# Side-chain swaps in a nanobody against a bacterial DOPA-dioxygenase-like protein

The target, a bacterial DOPA-dioxygenase-like protein: MNKKTDITGFHAHIYFDTVSREAAARIREGLGAKFDVRLGRWHEQRVGPHPKSMYQVAFLPHQFGEVVPWLMVNREGLDILVHPETGDDVKDHTDNSLWLGEKLPLNIEFLQRLKTI

The starting binder, a 124-residue nanobody: QVQLQESGGGLVQPGGSLRLSCAASGFTISDYAMSWVRQAPGEGREWVSGISASGSFIDYADSVKGRFTIARDNVKNTLYLLMDSLKSDDTAVYYCAKGKGAAWGYQPNEYASWGQGTQVTVSS

The two are predicted to dock like this:
């Protein structure tokens, strides 16, 4: 029996540094004002597979067509990773990912180690 | 004028239960994210739980997952926090907080309005 891949949600990660932190804050404020999404905590230091500061935004599949286009035109030059939640974190951050701006080097080894748990 | 009135706090023994209520007026509760935030003596405010405007996202701090349940009644314009299996570490003033938009945040400056709080004390 072949498993059907279901997308249960999406994450966006808004990447920033000390120079672009205010832009990241404007994007966050806009997202929370316009959309019924889950705003994650600010990560000023690197966490998980992420190569720089970021925060996560979680949203539902039916919101993809509203949230992602808004990010495309309101990202102020910041790089953004968008990926689905399918149950396979490695694929979701690699084969299943969508990048707005530049693709950043994720620590995929970190995600592979979490799979063995 | 936006007002948030918490109630339902009190003294309870470890393992006990309480239901907190937050009556909202001056706005429609389902138009905004709402959260419960607590402050223990000598501590900063700690986010406990949030519900997004549509109710599509609900989450809890790790310290309360499985024991607390956030709920709301849009007809009564009231937010609830059902607290079970209470521990001494849950002793705090519990605040109801109105978000600035449809999504909640974790920092106090991400909220537009606050209630005056209700005291929860867990001791034997």
């Amino acid at each position: 029996m072949n498993k059907k891949t279901d997308i249960t949600g999406f994450h966006a990660h808004i990447y920033f540094d000390t120079v672009s932190r205010e832009a990241a804050a404007r994007i966050r404020e806009g997202l929370g004002a316009k959309f019924d999404v889950r705003l994650g905590r600010w990560h000023e230091q690197r966490v998980g597979p992420h190569p720089k500061s970021m925060y996560q935004v979680a949203f539902l599949p039916h919101q993809f067509g509203e949230v992602v286009p808004w990010l495309m035109v309101n990202r102020e030059g910041l790089d953004i990773l968008v990926h689905p939640e399918t149950g396979d974190d490695v694929k979701d951050h690699t084969d299943n990912s969508l990048w707005l701006g530049e693709k950043l080097p994720l620590n995929i080894e970190f995600l592979q180690r979490l799979k063995t748990i | 004028q936006v007002q948030l009135q918490e109630s339902g706090g009190g003294l309870v023994q470890p393992g006990g239960s309480l239901r907190l209520s937050c009556a909202a007026s001056g706005f429609t509760i389902s138009d905004y994210a709402m959260s419960w935030v607590r402050q223990a003596p000598g501590e900063g405010r700690e986010w406990v739980s949030g519900i997004s405007a549509s109710g599509s996202f609900i989450d809890y701090a790790d310290s309360v997952k499985g024991r607390f349940t956030i709920a709301r009644d849009n007809v009564k314009n009231t937010l609830y926090l059902l607290m079970d299996s209470l521990k001494s570490d849950d002793t705090a003033v519990y605040y109801c907080a109105k978000g600035k938009g449809a999504a909640w945040g974790y920092q106090p400056n991400e909220y537009a309005s606050w209630g005056q709080g209700t005291q929860v004390t867990v001791s034997s």

Residues are numbered sequentially along each chain, without an antibody numbering scheme. The site comprised target R28 and G32 to K34 in helix, the loop from F35 to W42, and strand residues A58 and F59 with neighbouring L60. The binder's CDR2 gathered around target D36, while its CDR3 lay along the helix and loop. All structures and binding effects described here were computed rather than measured.

## D59E

Binder D59, in CDR2, only grazed target R38. There was reason to expect that D59E made binding neither stronger nor weaker. The longer glutamate packed against R38 and formed a salt bridge, perhaps offset by the cost of ordering and desolvating it. The starting design remained the incumbent.

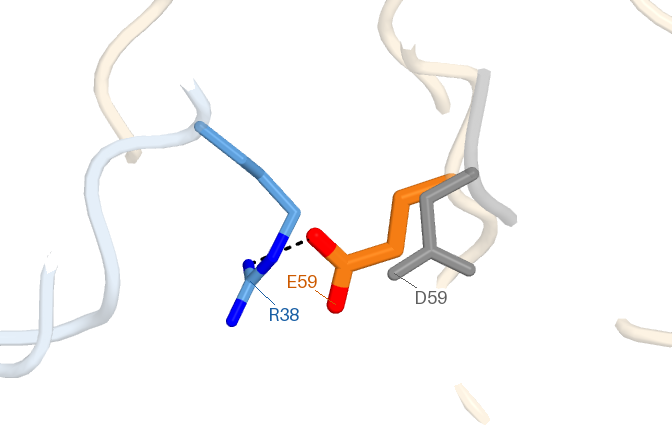
D59E beside target R38, with the old side chain in gray, the new one in orange and the target residue in blue. These views use one predicted model apiece and draw its polar contacts as dashes; the text goes by what most predictions agree on, which may be fewer bonds.

## F57W

Binder F57, in CDR2, rested on target D36, V37, R38, F59 and L60. Predicted affinity for the F57W variant went up, and it became the incumbent. Tryptophan kept those contacts, reached target A58 and hydrogen-bonded to the D36 backbone. Its broader ring and indole NH probably suited a patch offering both packing surface and a backbone acceptor.

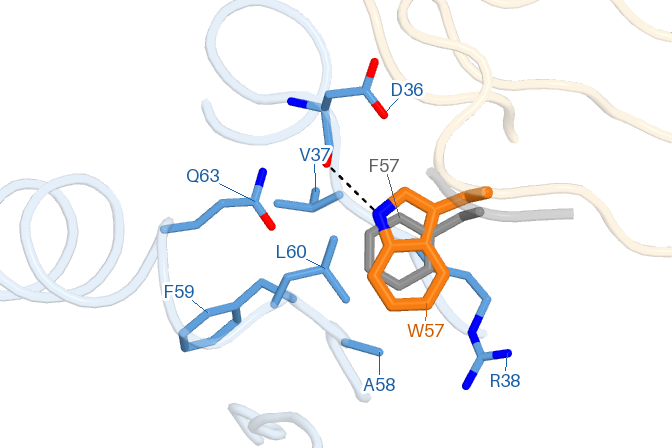
F57W with target D36 to R38 and A58 to L60.

## W57Y

Binder W57 spanned the target's loop and strand, from D36 to L60. Modelled affinity following W57Y turned out far lower, and no reliable pose emerged. Tyrosine may have been unable to reproduce the indole's hydrogen bond or to accommodate its own hydroxyl.

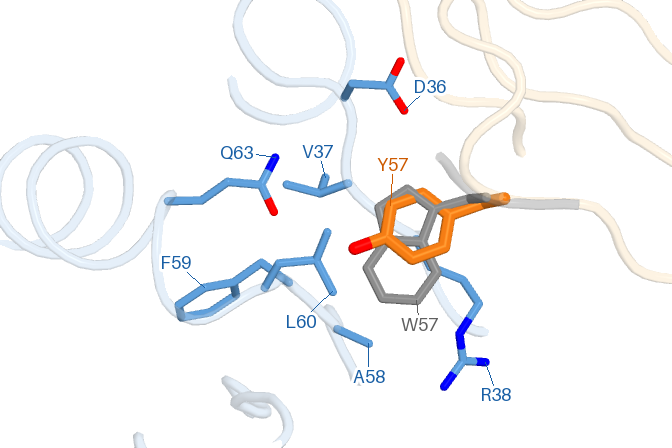
W57Y with target D36 to R38 and A58 to L60.

## S54Y

Binder S54, in CDR2, hydrogen-bonded to target D36 through both backbone and side chain. The S54Y variant was dropped, being predicted to bind worse. Tyrosine lay against D36, but both bonds disappeared, as did one from binder A53. A new bond from binder S56 to D36 apparently could not replace that compact network.

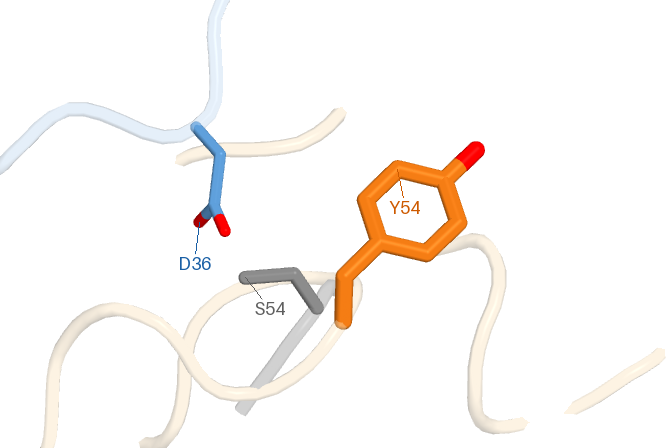
S54Y beside target D36.

## Y106E

Binder Y106, in CDR3, lay against target G40 and R41. Y106E sharply lowered computed affinity, leaving the binder without a dependable placement. Glutamate might seem suited to a neighbouring arginine, but it probably could not replace a flat ring over the backbone exposed at glycine.

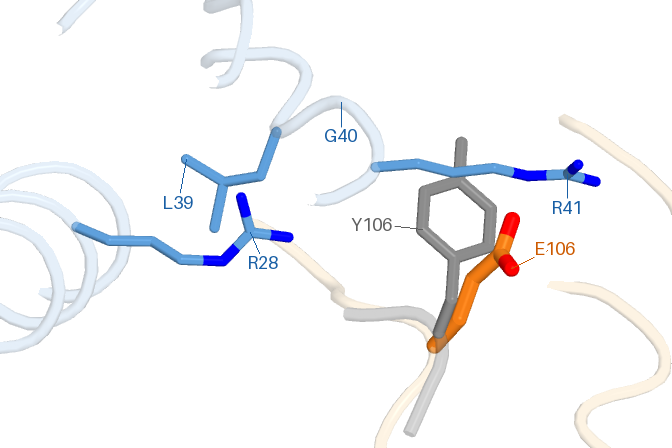
Y106E with target R28, L39, G40 and R41.

## K100Y+W104F

In the binder's CDR3, K100 had no persistent target contact, whereas W104 packed against target R38. There was reason to expect that K100Y+W104F made binding weaker. Y100 likewise found no steady partner, and F104 lost R38 and merely brushed target L39. Lost aromatic packing on arginine was a plausible cause, although neither swap was tested alone.

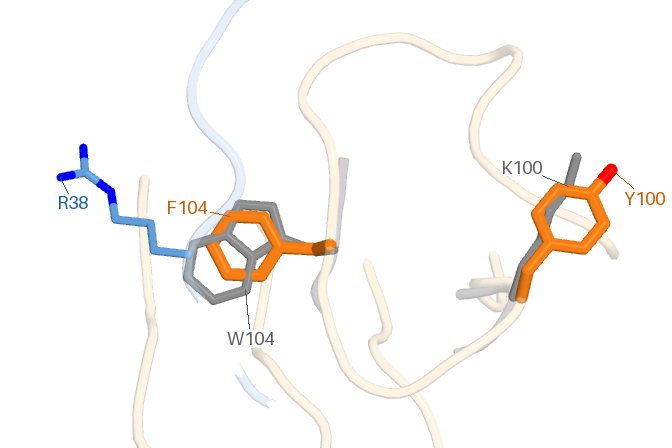
K100Y+W104F with target R38.

## Y106S

This swap replaced the binder ring covering target G40 and R41 with serine. Predicted affinity for the Y106S variant went down steeply. Serine hydrogen-bonded to target R28 but gave up the packing, suggesting that the ring's surface mattered more than a hydroxyl.

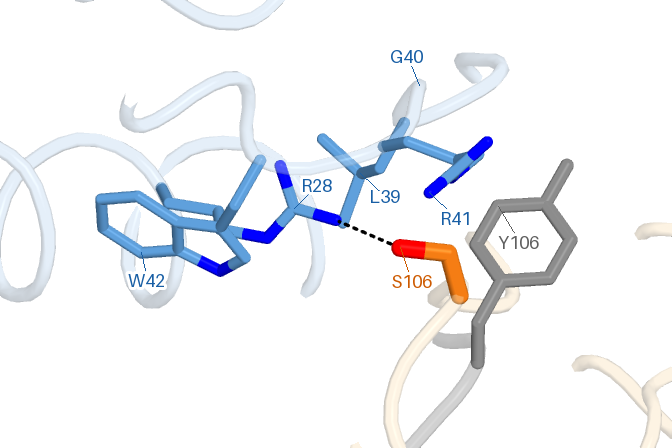
Y106S with target R28 and L39 to W42.

## E110D

Binder E110, in CDR3, formed a salt bridge with target R28. Computed affinity following E110D turned out much lower. Aspartate retained the charge but scarcely reached R28, so being one methylene shorter was probably enough to break the pairing.

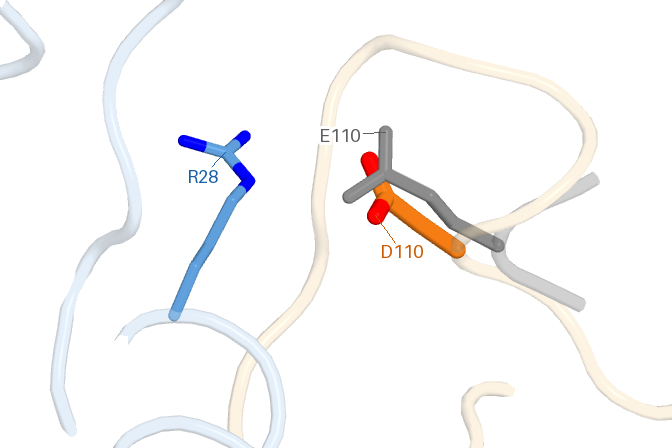
E110D beside target R28.

## A53N+G101T

The backbone of binder A53, in CDR2, hydrogen-bonded to target D36, while G101, in CDR3, skimmed target G32 and A33. The A53N+G101T variant was dropped, with far worse predicted binding. No trustworthy pose was available to explain the loss. Either larger side chain could have crowded its loop, and their effects could not be separated.

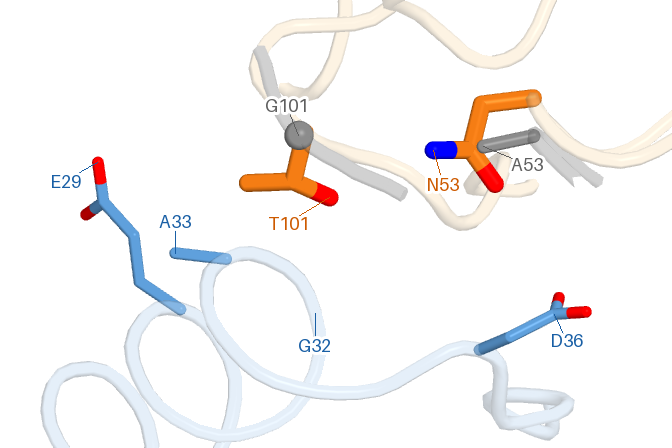
A53N+G101T with target E29, G32, A33 and D36.

## A102G

Binder A102, in CDR3, shared a backbone hydrogen bond with target G32 and packed against target D36. A102G lowered predicted affinity. The G32 bond survived, but the packing vanished, along with the bond from binder A53 to D36. Removing the side chain may have both reduced contact and loosened the loop.

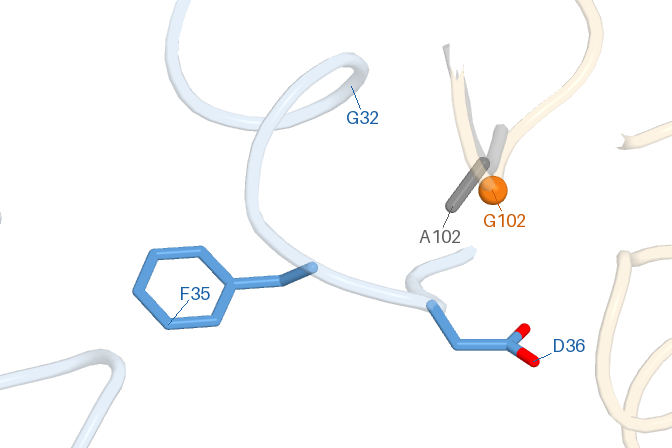
A102G with target G32, F35 and D36.

## A102T+Y106S

Binder A102 contacted target G32 and D36, and binder Y106 covered target G40 and R41. There was reason to expect that A102T+Y106S made binding much weaker. The complex could not be modelled with confidence. Because Y106S alone had caused a large loss, this variant said little about threonine at 102.

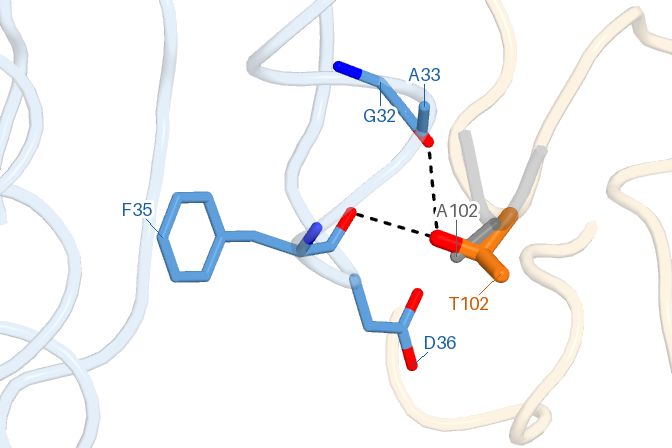
A102T with target G32, A33, F35 and D36.

## Y106D

Here aspartate replaced the binder tyrosine resting on target G40 and R41. Predicted affinity for the Y106D variant fell a long way, and no convincing pose was found. Together with the glutamate and serine variants, this suggested that smaller polar side chains could not stand in for the ring, whether acidic or neutral.

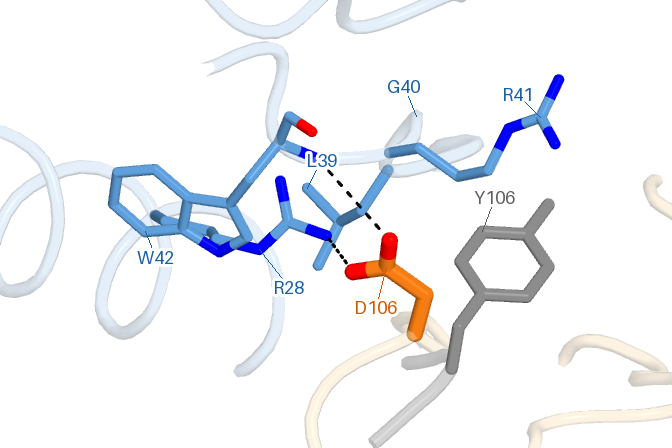
Y106D with target R28 and L39 to W42.

## Q107F

Binder Q107, in CDR3, made no lasting contact with the target. Modelled affinity following Q107F turned out far lower. Phenylalanine only grazed target W42. It may have left hydrophobic surface poorly buried, but the contacts did not explain so large a loss.

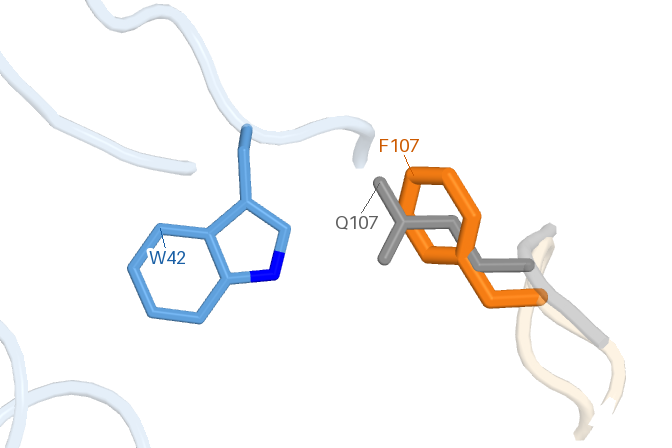
Q107F beside target W42.

## A103S

Binder A103, in CDR3, shared a backbone hydrogen bond with target G32 and nestled against G32, V37 and L39. The A103S variant was dropped, as it was expected to bind worse. Serine kept those contacts and added hydrogen bonds to the backbones of target F35 and V37. Burying a hydroxyl among nonpolar side chains possibly cost more than the bonds returned.

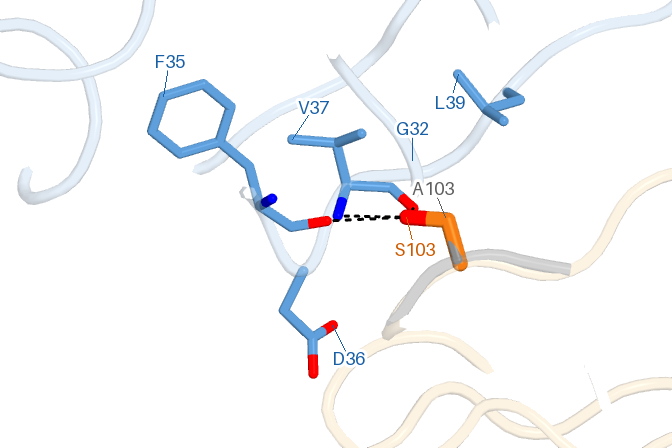
A103S with target G32, F35, V37 and L39.

## S56A+A102K

Binder S56, in CDR2, lightly touched target D36 and L60, while binder A102 bonded to target G32 and leaned on D36. S56A+A102K raised predicted affinity, and both swaps joined F57W in the incumbent. A56 kept the same faint contacts. K102 preserved the backbone bond and packed against target F35 instead of D36. Lysine's long aliphatic stem may have supplied useful surface, but the gain could not be assigned to either swap.

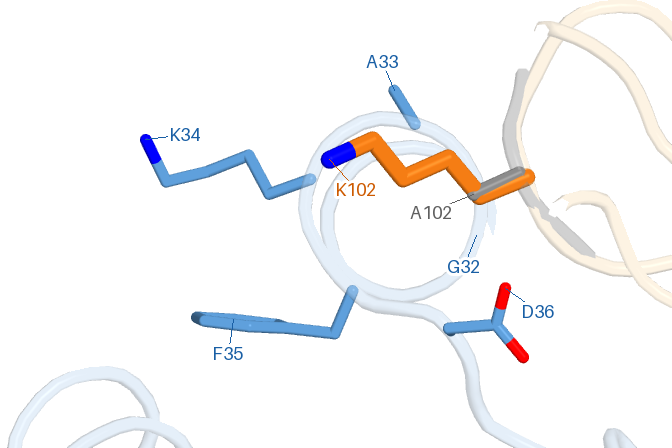
A102K with target G32 to D36.

## A103Y

In this incumbent, binder A103 bonded to the target G32 backbone and fitted against V37 and L39. There was reason to expect that A103Y made binding far weaker. No reliable pose remained, probably because a space suited to a methyl group could not admit an aromatic ring.

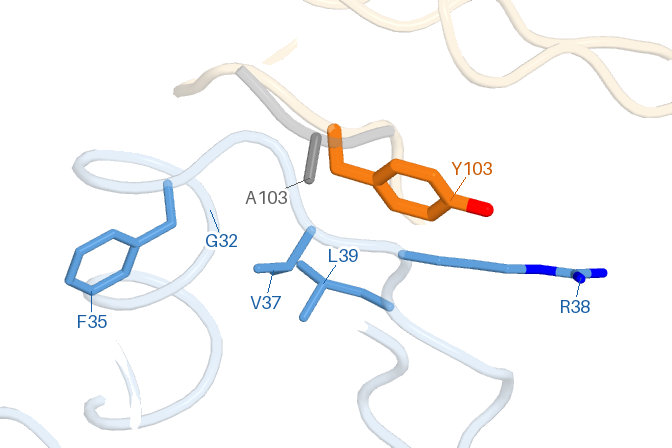
A103Y with target G32, F35 and V37 to L39.

## Q107Y

Binder Q107 still lacked a steady partner on the target. Predicted affinity for the Q107Y variant went up, making it the incumbent. Tyrosine packed against target R41 and W42 and hydrogen-bonded to the W42 backbone, while binder W57 and K102 gained packing on target D36. The contrast with phenylalanine suggested that the hydroxyl anchored the ring, although Q107F had been tested without S56A+A102K.

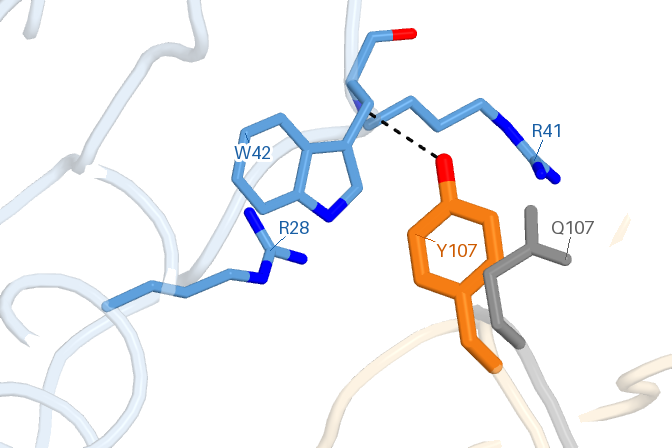
Q107Y with target R28, R41 and W42.

## G101D

Binder G101 sat lightly against G32 and A33 of the target helix. Computed affinity following G101D turned out much lower. Aspartate packed against A33, but binder A53 lost its backbone bond to target D36. A charged side chain so near the helix may have shifted the binder or disturbed a loop shape that depended on glycine.

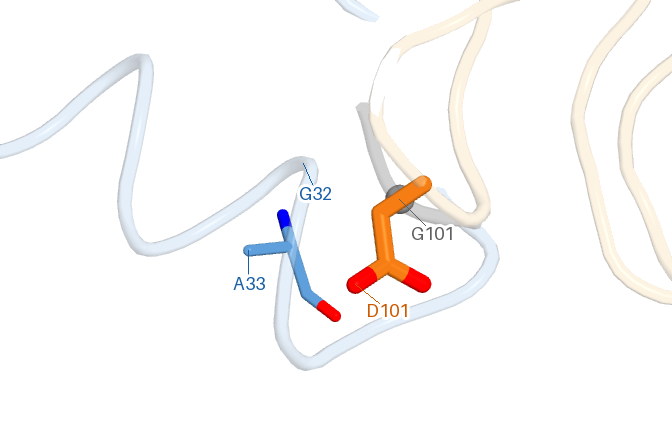
G101D with target G32 and A33.

## The design carrying S56A+F57W+A102K+Q107Y

The best design overall had this sequence: QVQLQESGGGLVQPGGSLRLSCAASGFTISDYAMSWVRQAPGEGREWVSGISASGAWIDYADSVKGRFTIARDNVKNTLYLLMDSLKSDDTAVYYCAKGKGKAWGYYPNEYASWGQGTQVTVSS

Its predicted binding was far better than that of the starting design, and its interface was modelled with confidence.

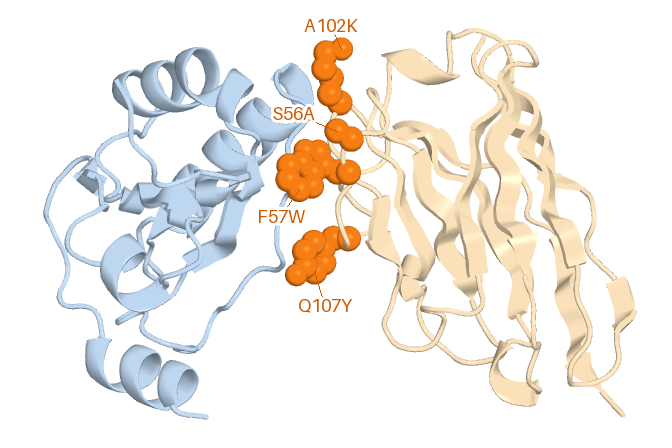
The whole complex, with the target in pale blue, the binder in pale orange and the side chains changed by S56A+F57W+A102K+Q107Y as orange spheres.

## What the target wants from a binder

In CDR2, the predictions favored hydrogen bonds from binder S52, A53 and S54 converging on target D36, with tryptophan at 57 spanning the loop and strand. In CDR3, they favored glycine at 101, backbone bonds from 102 and 103 to target G32, and a small nonpolar alanine at 103. Lysine at 102 and alanine at 56 were supported only as a pair. Along the target loop from R38 to W42, the preferred side chains were aromatic: tyrosines at binder 106 and 107 and, less certainly, tryptophan at 104. Binder position 110 needed the reach of glutamate to pair with target R28.

The predictions disfavored tyrosine at binder positions 54, 57 and 103, aspartate at 101 and 110, glycine at 102, serine at 103, small or acidic residues at 106, and phenylalanine at 107. An added hydrogen bond or salt bridge did not ensure better predicted binding. The clearest gains came from rings that added both packing and a bond to the target backbone while leaving the existing network intact.